# Design review: a minibinder for a UspA domain protein

Target, a UspA domain-containing protein from Secundilactobacillus: MPEQGNYVVVAMENTKNANRIFKYAIELAEERHKAVYGIYVIDTVQNLPYDEDQWETWIETQEALGTFNMQRHSEMAAEADIRFIWSVMYGDPVRKIARFANLDNVCHLVMGAYGERHLAMDLLGHKVPEILSHVRENVTLVH

Starting binder, 81 residues: EEIDEADIEALVDELIEELRENGLVSFMAPFETKDGDEFWFDPRFGVNLDDDEDLEFAREMLREALEDNEEDAEELKERRR

Here is the predicted structure of the unmutated complex.
Amino acid sequence: MPEQGNYVVVAMENTKNANRIFKYAIELAEERHKAVYGIYVIDTVQNLPYDEDQWETWIETQEALGTFNMQRHSEMAAEADIRFIWSVMYGDPVRKIARFANLDNVCHLVMGAYGERHLAMDLLGHKVPEILSHVRENVTLVH
Amino acid sequence: EEIDEADIEALVDELIEELRENGLVSFMAPFETKDGDEFWFDPRFGVNLDDDEDLEFAREMLREALEDNEEDAEELKERRR
């Protein structure tokens, strides 16, 4: 069945695997003549500092980091001549990724696969099974 | 409390115009702690194109984000209880 939507969604991580996951999404979109939507979710459900006095500063730091990384990926997409839309958001990554991957104009979700290694910075890997239970589109897991 | 759909569409129109002109837009989304303090988050949206079809998808994303912000804040309060 041909994909119906115009966008491949890639759920981005701030991990060593981020570039590889993104390049896979770019190659998939290129092959299928689609655009890419990159979503980065600041996990305010599990990762807020214990001290509430630190929340605003922590959130601002994460927004700046996420924006910087997405702008770098935007440059990579432009070099590959791939249309790229991105967002840096906050909340529960499971709910947010599923909600945006289920938009009508989305045809596919790409995300990193959860591995057996201890990846202290791999926040999405532990959530993959729950995300998969909520997403209605085809999903590619990148090892 | 439900967000008025007309108010959301008006805000989306403003954000889309800013996104089209600058390639990047942000908006302030409220977040409330369990003690009743409010903070403001600054979600960011960007594009590397000025294609009308991509801007229409961005409109869908902005609408969804604005509707979703209240749910995110409520879930966060429940998780911290």

The site centers on the target strand running from Phe84 to Met89, which pairs with a binder strand. On one side, a long binder helix crosses target Tyr7, Tyr37 and Phe100 and reaches the basic Arg95, Lys96 and Arg99. On the other, the binder's sheet meets target Glu52, Trp55 and Ile59.

All structures and binding effects here come from computation, not measurement. Each variant is compared with the parent sequence, the best design up to that point, and every mutation is in the binder.

## 1. Positions 39, 43 and 68

Histidine in place of Phe39, arginine in place of Pro43 and glutamate in place of Asp68 leave the prediction about level, so the parent sequence stays. His39 keeps target Trp55 but loses Glu56, and Arg43 trades target Tyr90 for Met89 and Phe100. Glu68 retains a salt bridge to target Lys96 alone, where aspartate also paired with Arg95 and Arg99. Gains and losses may cancel.

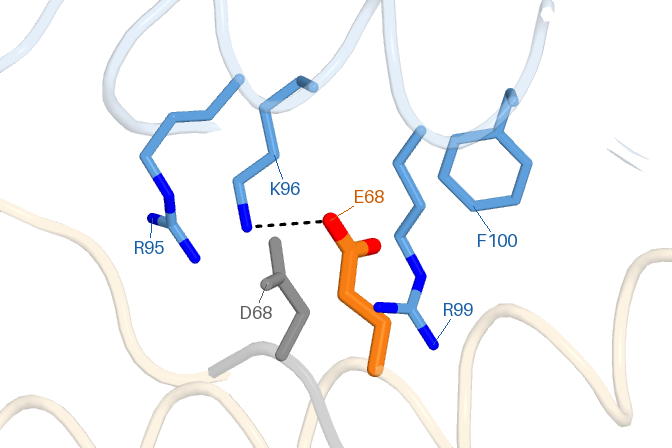
Glutamate in place of Asp68 near target Arg95, Lys96 and Arg99, with the old side chain gray, the new one orange and target residues blue. Each close-up shows one of several predicted models, with close polar atoms joined by dashes; some don't hold up in repeat predictions, and the text doesn't count them.

## 2. Positions 35, 51 and 61

Lysine in place of Asp35, asparagine in place of Asp51 and isoleucine in place of Met61 are favored by the calculation and become part of the parent sequence. Lys35 only grazes target Glu52, but replaces a like charge beside it. Asn51 gains contact with target Arg83, while Ile61, on the long helix, keeps target Tyr37 and Phe100 and releases Ile85. Reduced repulsion is a plausible cause, though no mutation is tested alone.

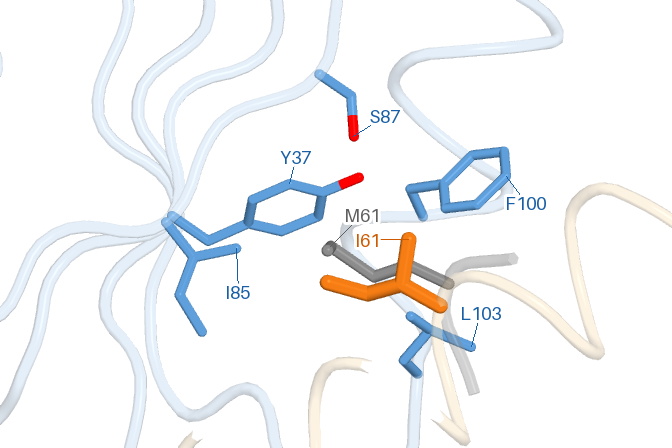
Isoleucine in place of Met61, with target Tyr37, Ile85 and Phe100.

## 3. Position 41

Tryptophan in place of Phe41 makes no clear difference to predicted binding and is not kept. The larger ring, on the binder's sheet, still lies against target Ile59 and Tyr90 and now reaches Glu56. There appears to be room for bulk here, but little reward.

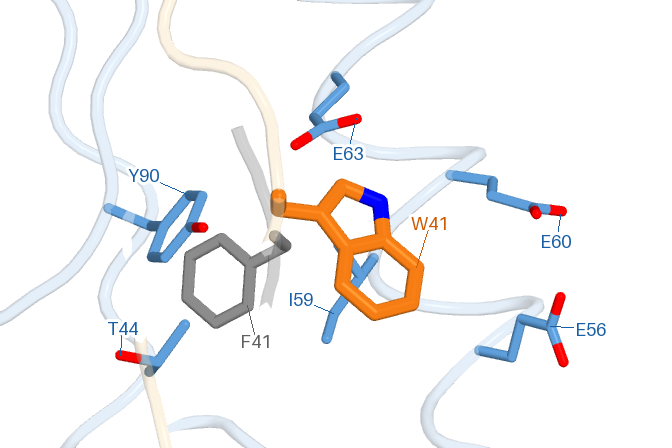
Tryptophan in place of Phe41, with target Glu56, Ile59 and Tyr90.

## 4. Positions 31, 41 and 57

Isoleucine in place of Phe31, leucine in place of Phe41 and valine in place of Phe57 are expected to hurt badly. The binder shifts on the target. Ile31 adds target Leu48, Trp55 and Ile59 to its contacts, but Leu41 loses its hold on target Ile59 and Tyr90. Val57 keeps target Tyr7, Tyr37 and Ile85 without reaching Leu103, Asn105 or Val106. Smaller side chains may leave these surfaces underfilled, though the blame cannot be divided.

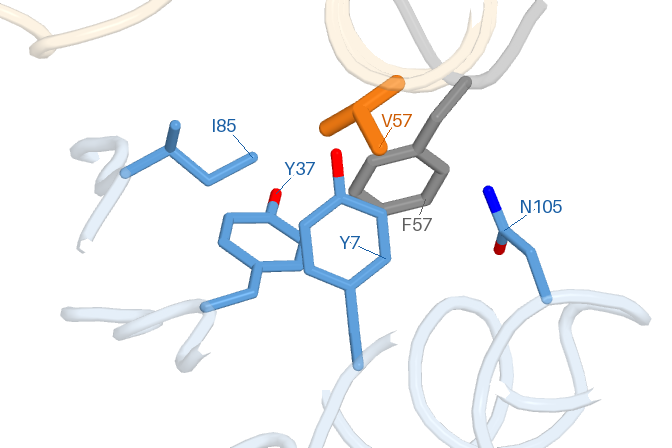
Valine in place of Phe57 near target Tyr7, Tyr37 and Ile85, with the old binder laid onto the new pose.

## 5. Position 54

The calculation favors leucine in place of Asp54, and it joins the parent sequence. On the long helix, aspartate made hydrogen bonds to target Tyr7 and a salt bridge to Arg83. Leucine gives these up and nestles among target Tyr7, Arg83, Phe84 and Ile85. Covering this largely nonpolar patch probably outweighs the polar bonds, since a partly buried carboxylate pays to shed its water.

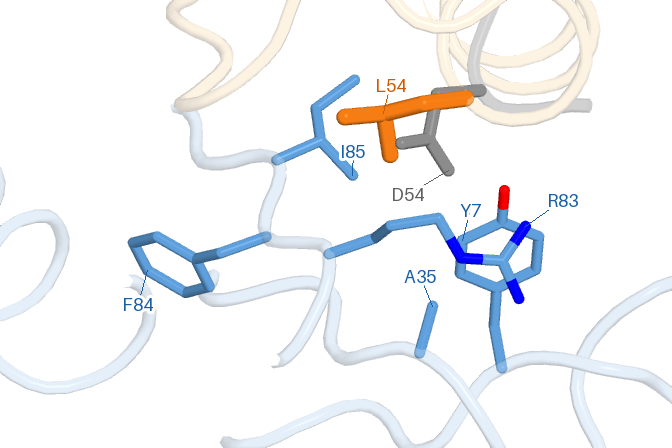
Leucine in place of Asp54, with target Tyr7, Arg83, Phe84 and Ile85.

## 6. Positions 58 and 60

Leucine in place of Ala58 with aspartate in place of Glu60 is strongly disfavored. Leu58 rests against target Ile85, which alanine only brushed, and Asp60 loses a marginal contact with target Asn105. These contacts do not explain so large a drop. Crowding by leucine or aspartate's weaker preference for helices could contribute.

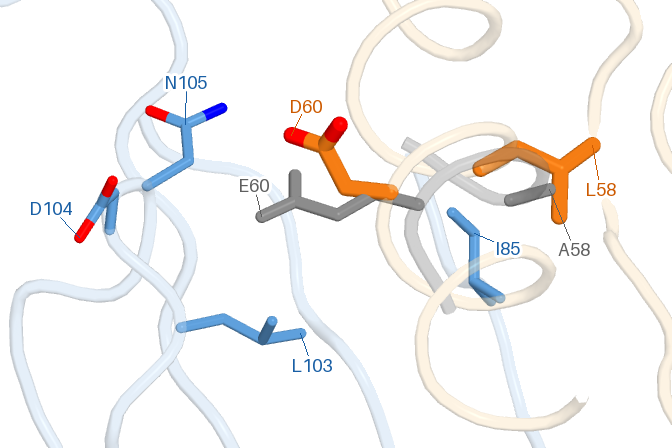
Leucine in place of Ala58 and aspartate in place of Glu60, with target Ile85 and Asn105.

## 7. Position 69

With glutamine in place of Asn69, the prediction is essentially unchanged and the parent sequence stands. Asparagine only skims target Lys96, and glutamine finds no lasting partner, suggesting that this helix position lies at the margin of the interface.

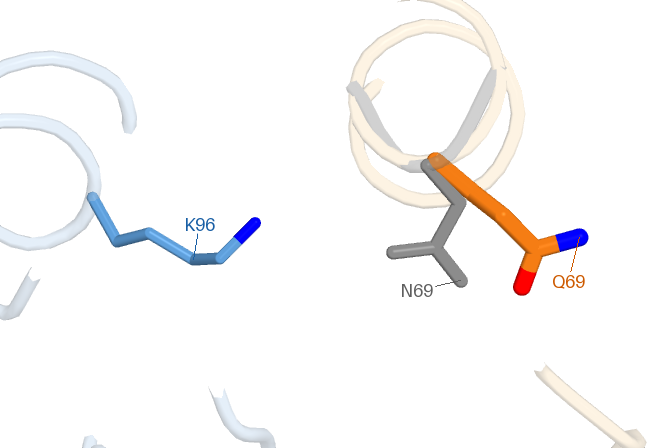
Glutamine in place of Asn69, with target Lys96.

## 8. Positions 43 and 65

Methionine in place of Pro43 and phenylalanine in place of Ala65 are expected neither to help nor to hurt, and are left behind. Met43, in a loop, keeps target Tyr90 and adds Met89, which Phe65 also contacts from the helix. More nonpolar contact here does not by itself improve the prediction.

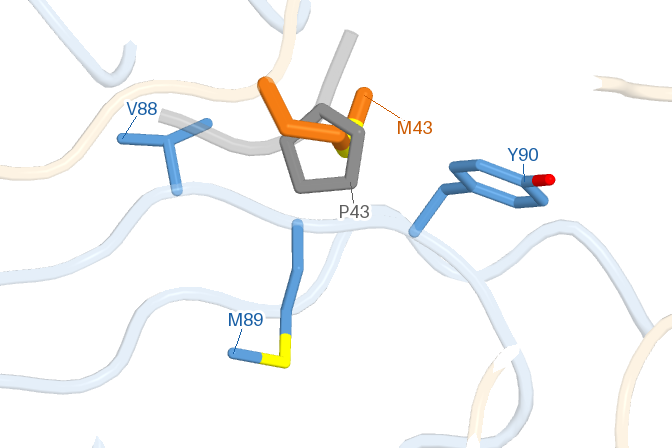
Methionine in place of Pro43, with target Val88, Met89 and Tyr90.

## 9. Position 68

Asparagine in place of Asp68 is expected to hurt severely. Aspartate forms salt bridges from the helix to target Arg95, Lys96 and Arg99; with asparagine, the calculation cannot place the binder reliably. The side chains are nearly the same size, so the lost negative charge is the likely cause.

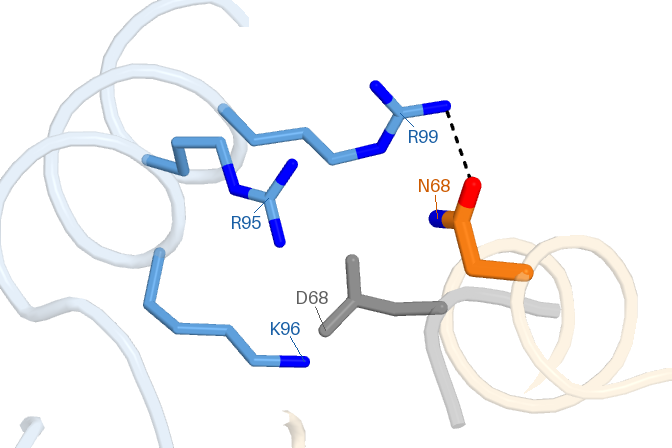
Asparagine in place of Asp68, with target Arg95, Lys96 and Arg99.

## 10. Positions 47 and 68

The calculation heavily disfavors tryptophan in place of Val47 with glutamate in place of Asp68. Glu68 preserves the salt bridges to target Arg95, Lys96 and Arg99, and Trp47 touches target Ile85 as valine did, so the contacts show no obvious fault. Because variant 1 tolerated glutamate, suspicion falls on tryptophan, which may be too bulky for the pairing strand.

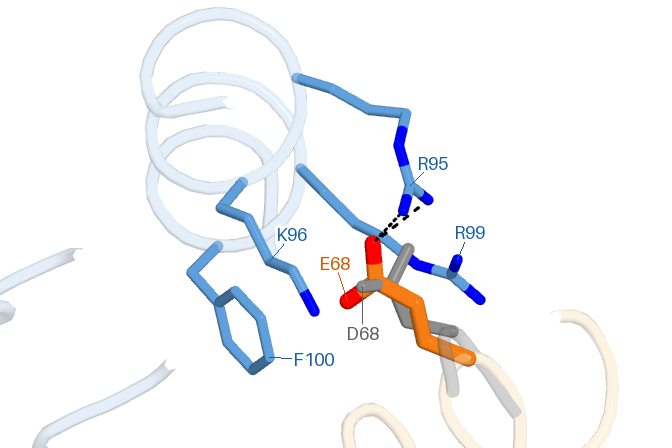
Glutamate in place of Asp68, with target Arg95, Lys96, Arg99 and Phe100.

## 11. Positions 44 and 46

Phenylalanine in place of Arg44 and leucine in place of Gly46, both on the pairing strand, are expected to hurt. Phe44 keeps the backbone hydrogen bond to target Val88 but loses the salt bridge to Glu63 and the contact with Trp86. Leu46 leans on target Trp86 where glycine made a backbone hydrogen bond, and binder Asn48 loses its bonds to target Ile82 and Phe84. The added bulk may pry the strands apart.

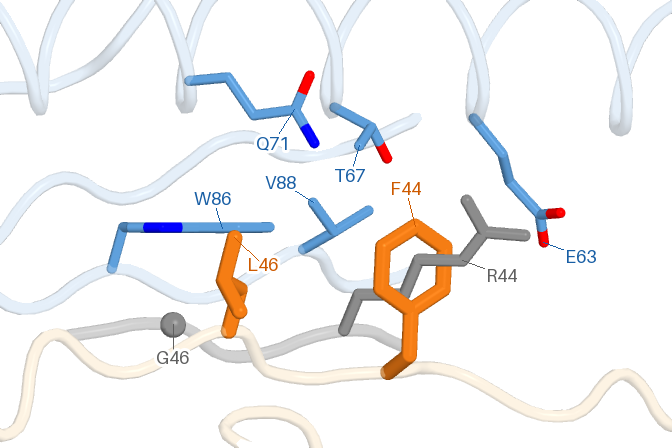
Phenylalanine in place of Arg44 and leucine in place of Gly46, with target Glu63, Trp86 and Val88.

## 12. Positions 42 and 45

Asparagine in place of Asp42 and valine in place of Phe45 are expected to help, and both enter the parent sequence. Asn42 removes a negative charge beside target Glu63 and makes a backbone hydrogen bond with it. Val45, a residue well suited to strands, contacts target Ile85 rather than Ser87 and Met89, while binder Ala65 now meets target Met89. Either relief of repulsion or a closer fit could be responsible.

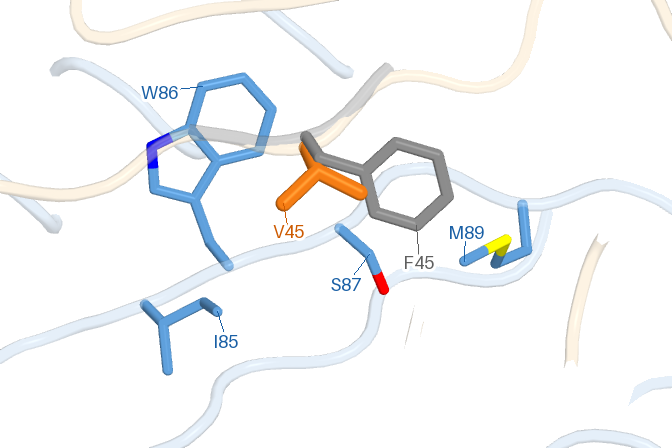
Valine in place of Phe45, with target Ile85, Ser87 and Met89.

## 13. Positions 41, 44 and 69

Valine in place of Phe41, valine in place of Arg44 and glutamine in place of Asn69 come out about even in the calculation and are not adopted. Val41 loses target Thr44, which binder Phe31 picks up, but holds target Ile59 and Tyr90. Val44 gives up a hydrogen bond to target Thr67 while keeping Trp86 and the backbone bond to Val88. Gln69 again has no partner. Neither a ring at 41 nor a charge at 44 appears essential.

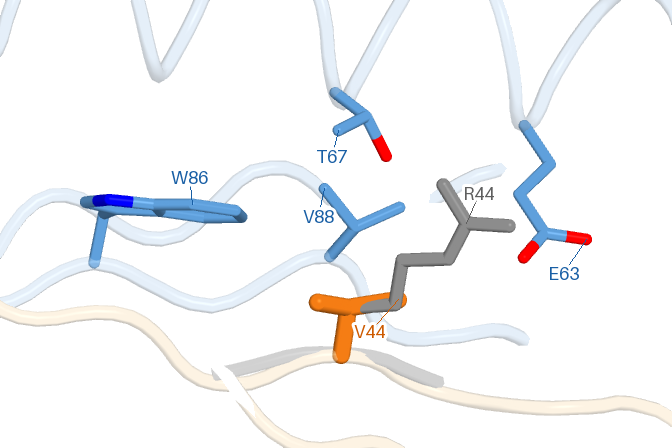
Valine in place of Arg44, with target Thr67, Trp86 and Val88.

## 14. Positions 54, 57 and 75

Phenylalanine in place of Leu54, glutamine in place of Phe57 and glutamine in place of Glu75 are disfavored. Phe54 loses target Tyr7, and Gln75 loses the salt bridge to target Arg95. Gln57 retains only target Tyr7, abandoning Tyr37, Ile85, Leu103, Asn105 and Val106. Together with variant 4, this suggests that the pocket needs a large nonpolar group at 57, although neither variant isolates that position.

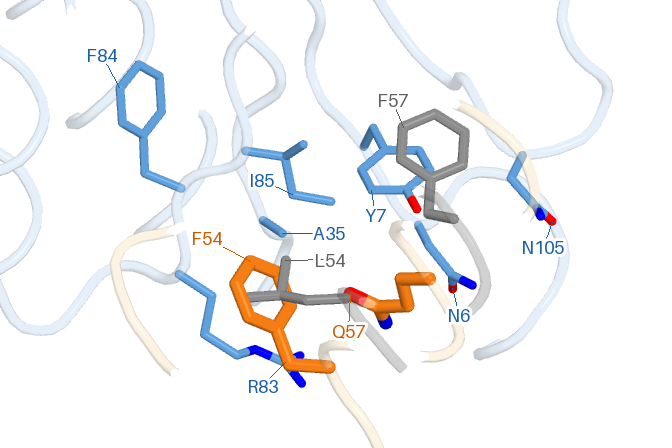
Glutamine in place of Phe57 and phenylalanine in place of Leu54, with target Tyr7, Arg83, Phe84 and Ile85.

## 15. Positions 35 and 79

Predicted binding holds steady with arginine in place of Lys35 and glutamate in place of Arg79, so the parent sequence remains. Arg35 preserves the salt bridge that lysine now makes to target Glu52. Glu79, near the end of the helix, loses target Val45 and a salt bridge to Asp92, apparently at little cost.

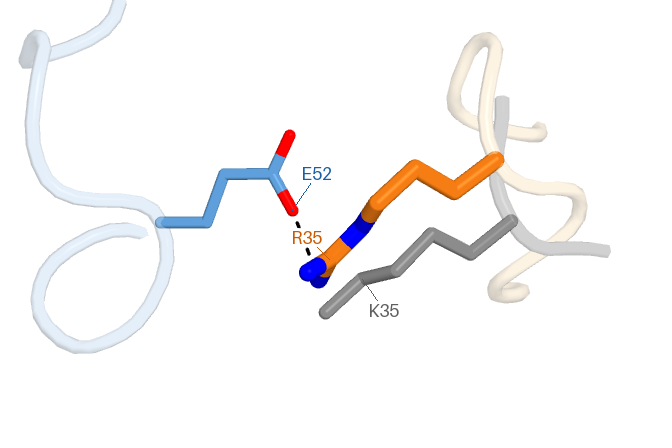
Arginine in place of Lys35, with target Glu52.

## 16. Positions 24, 72 and 75

Phenylalanine in place of Leu24, alanine in place of Asp72 and glutamine in place of Glu75 have little expected effect and are not retained. Phe24 sits against target Trp86 as leucine did. Ala72 loses salt bridges to target Arg95 and Lys96, and Gln75 loses its own to Arg95. These acids seem far more dispensable than Asp68, and Gln75 now looks an unlikely cause of the decline in variant 14.

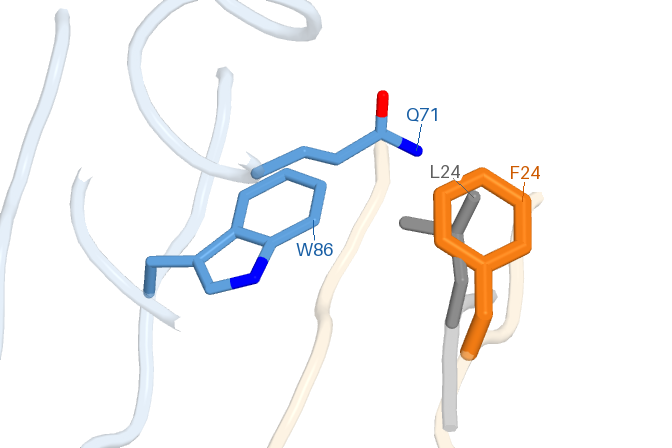
Phenylalanine in place of Leu24, with target Gln71 and Trp86.

## What the target wants

The best design is variant 12, carrying Lys35, Asn42, Val45, Asn51, Leu54 and Ile61. The calculation favors it greatly over the start and models its interface with confidence.

Final sequence: EEIDEADIEALVDELIEELRENGLVSFMAPFETKKGDEFWFNPRVGVNLDNDELLEFAREILREALEDNEEDAEELKERRR

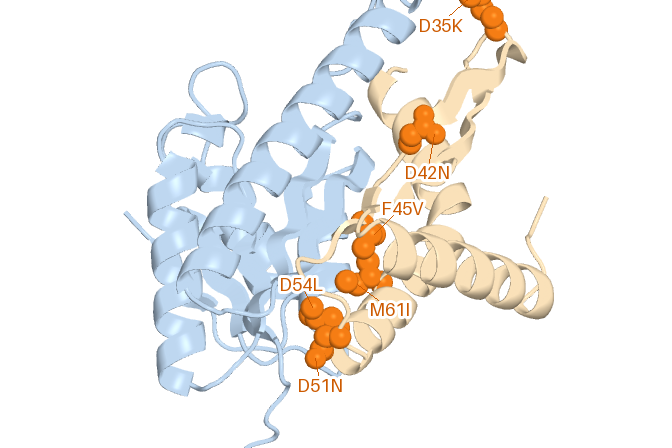
The final complex, with the target pale blue, the binder pale orange and side chains that differ from the start as orange spheres.

The predictions favor backbone pairing of binder positions 44, 46 and 48 with target Val88, Trp86 and Phe84, with compact residues at binder 45 to 47. They favor a nonpolar helix face of Leu54, Phe57 and Ile61 over target Tyr7, Tyr37, Ile85 and Phe100. The clearest requirement is an acid at binder 68, facing target Arg95, Lys96 and Arg99. Near target Glu52 and Glu63, they prefer a basic residue at binder 35 and a neutral one at 42, although both arrived alongside other mutations.

Binder positions 24, 41, 43, 69, 72, 75 and 79 look more forgiving. The main thing to avoid is neutralizing Asp68. On evidence from combined mutations, the predictions also argue against a small or polar residue at 57 and against added bulk at 46, 47 or 58.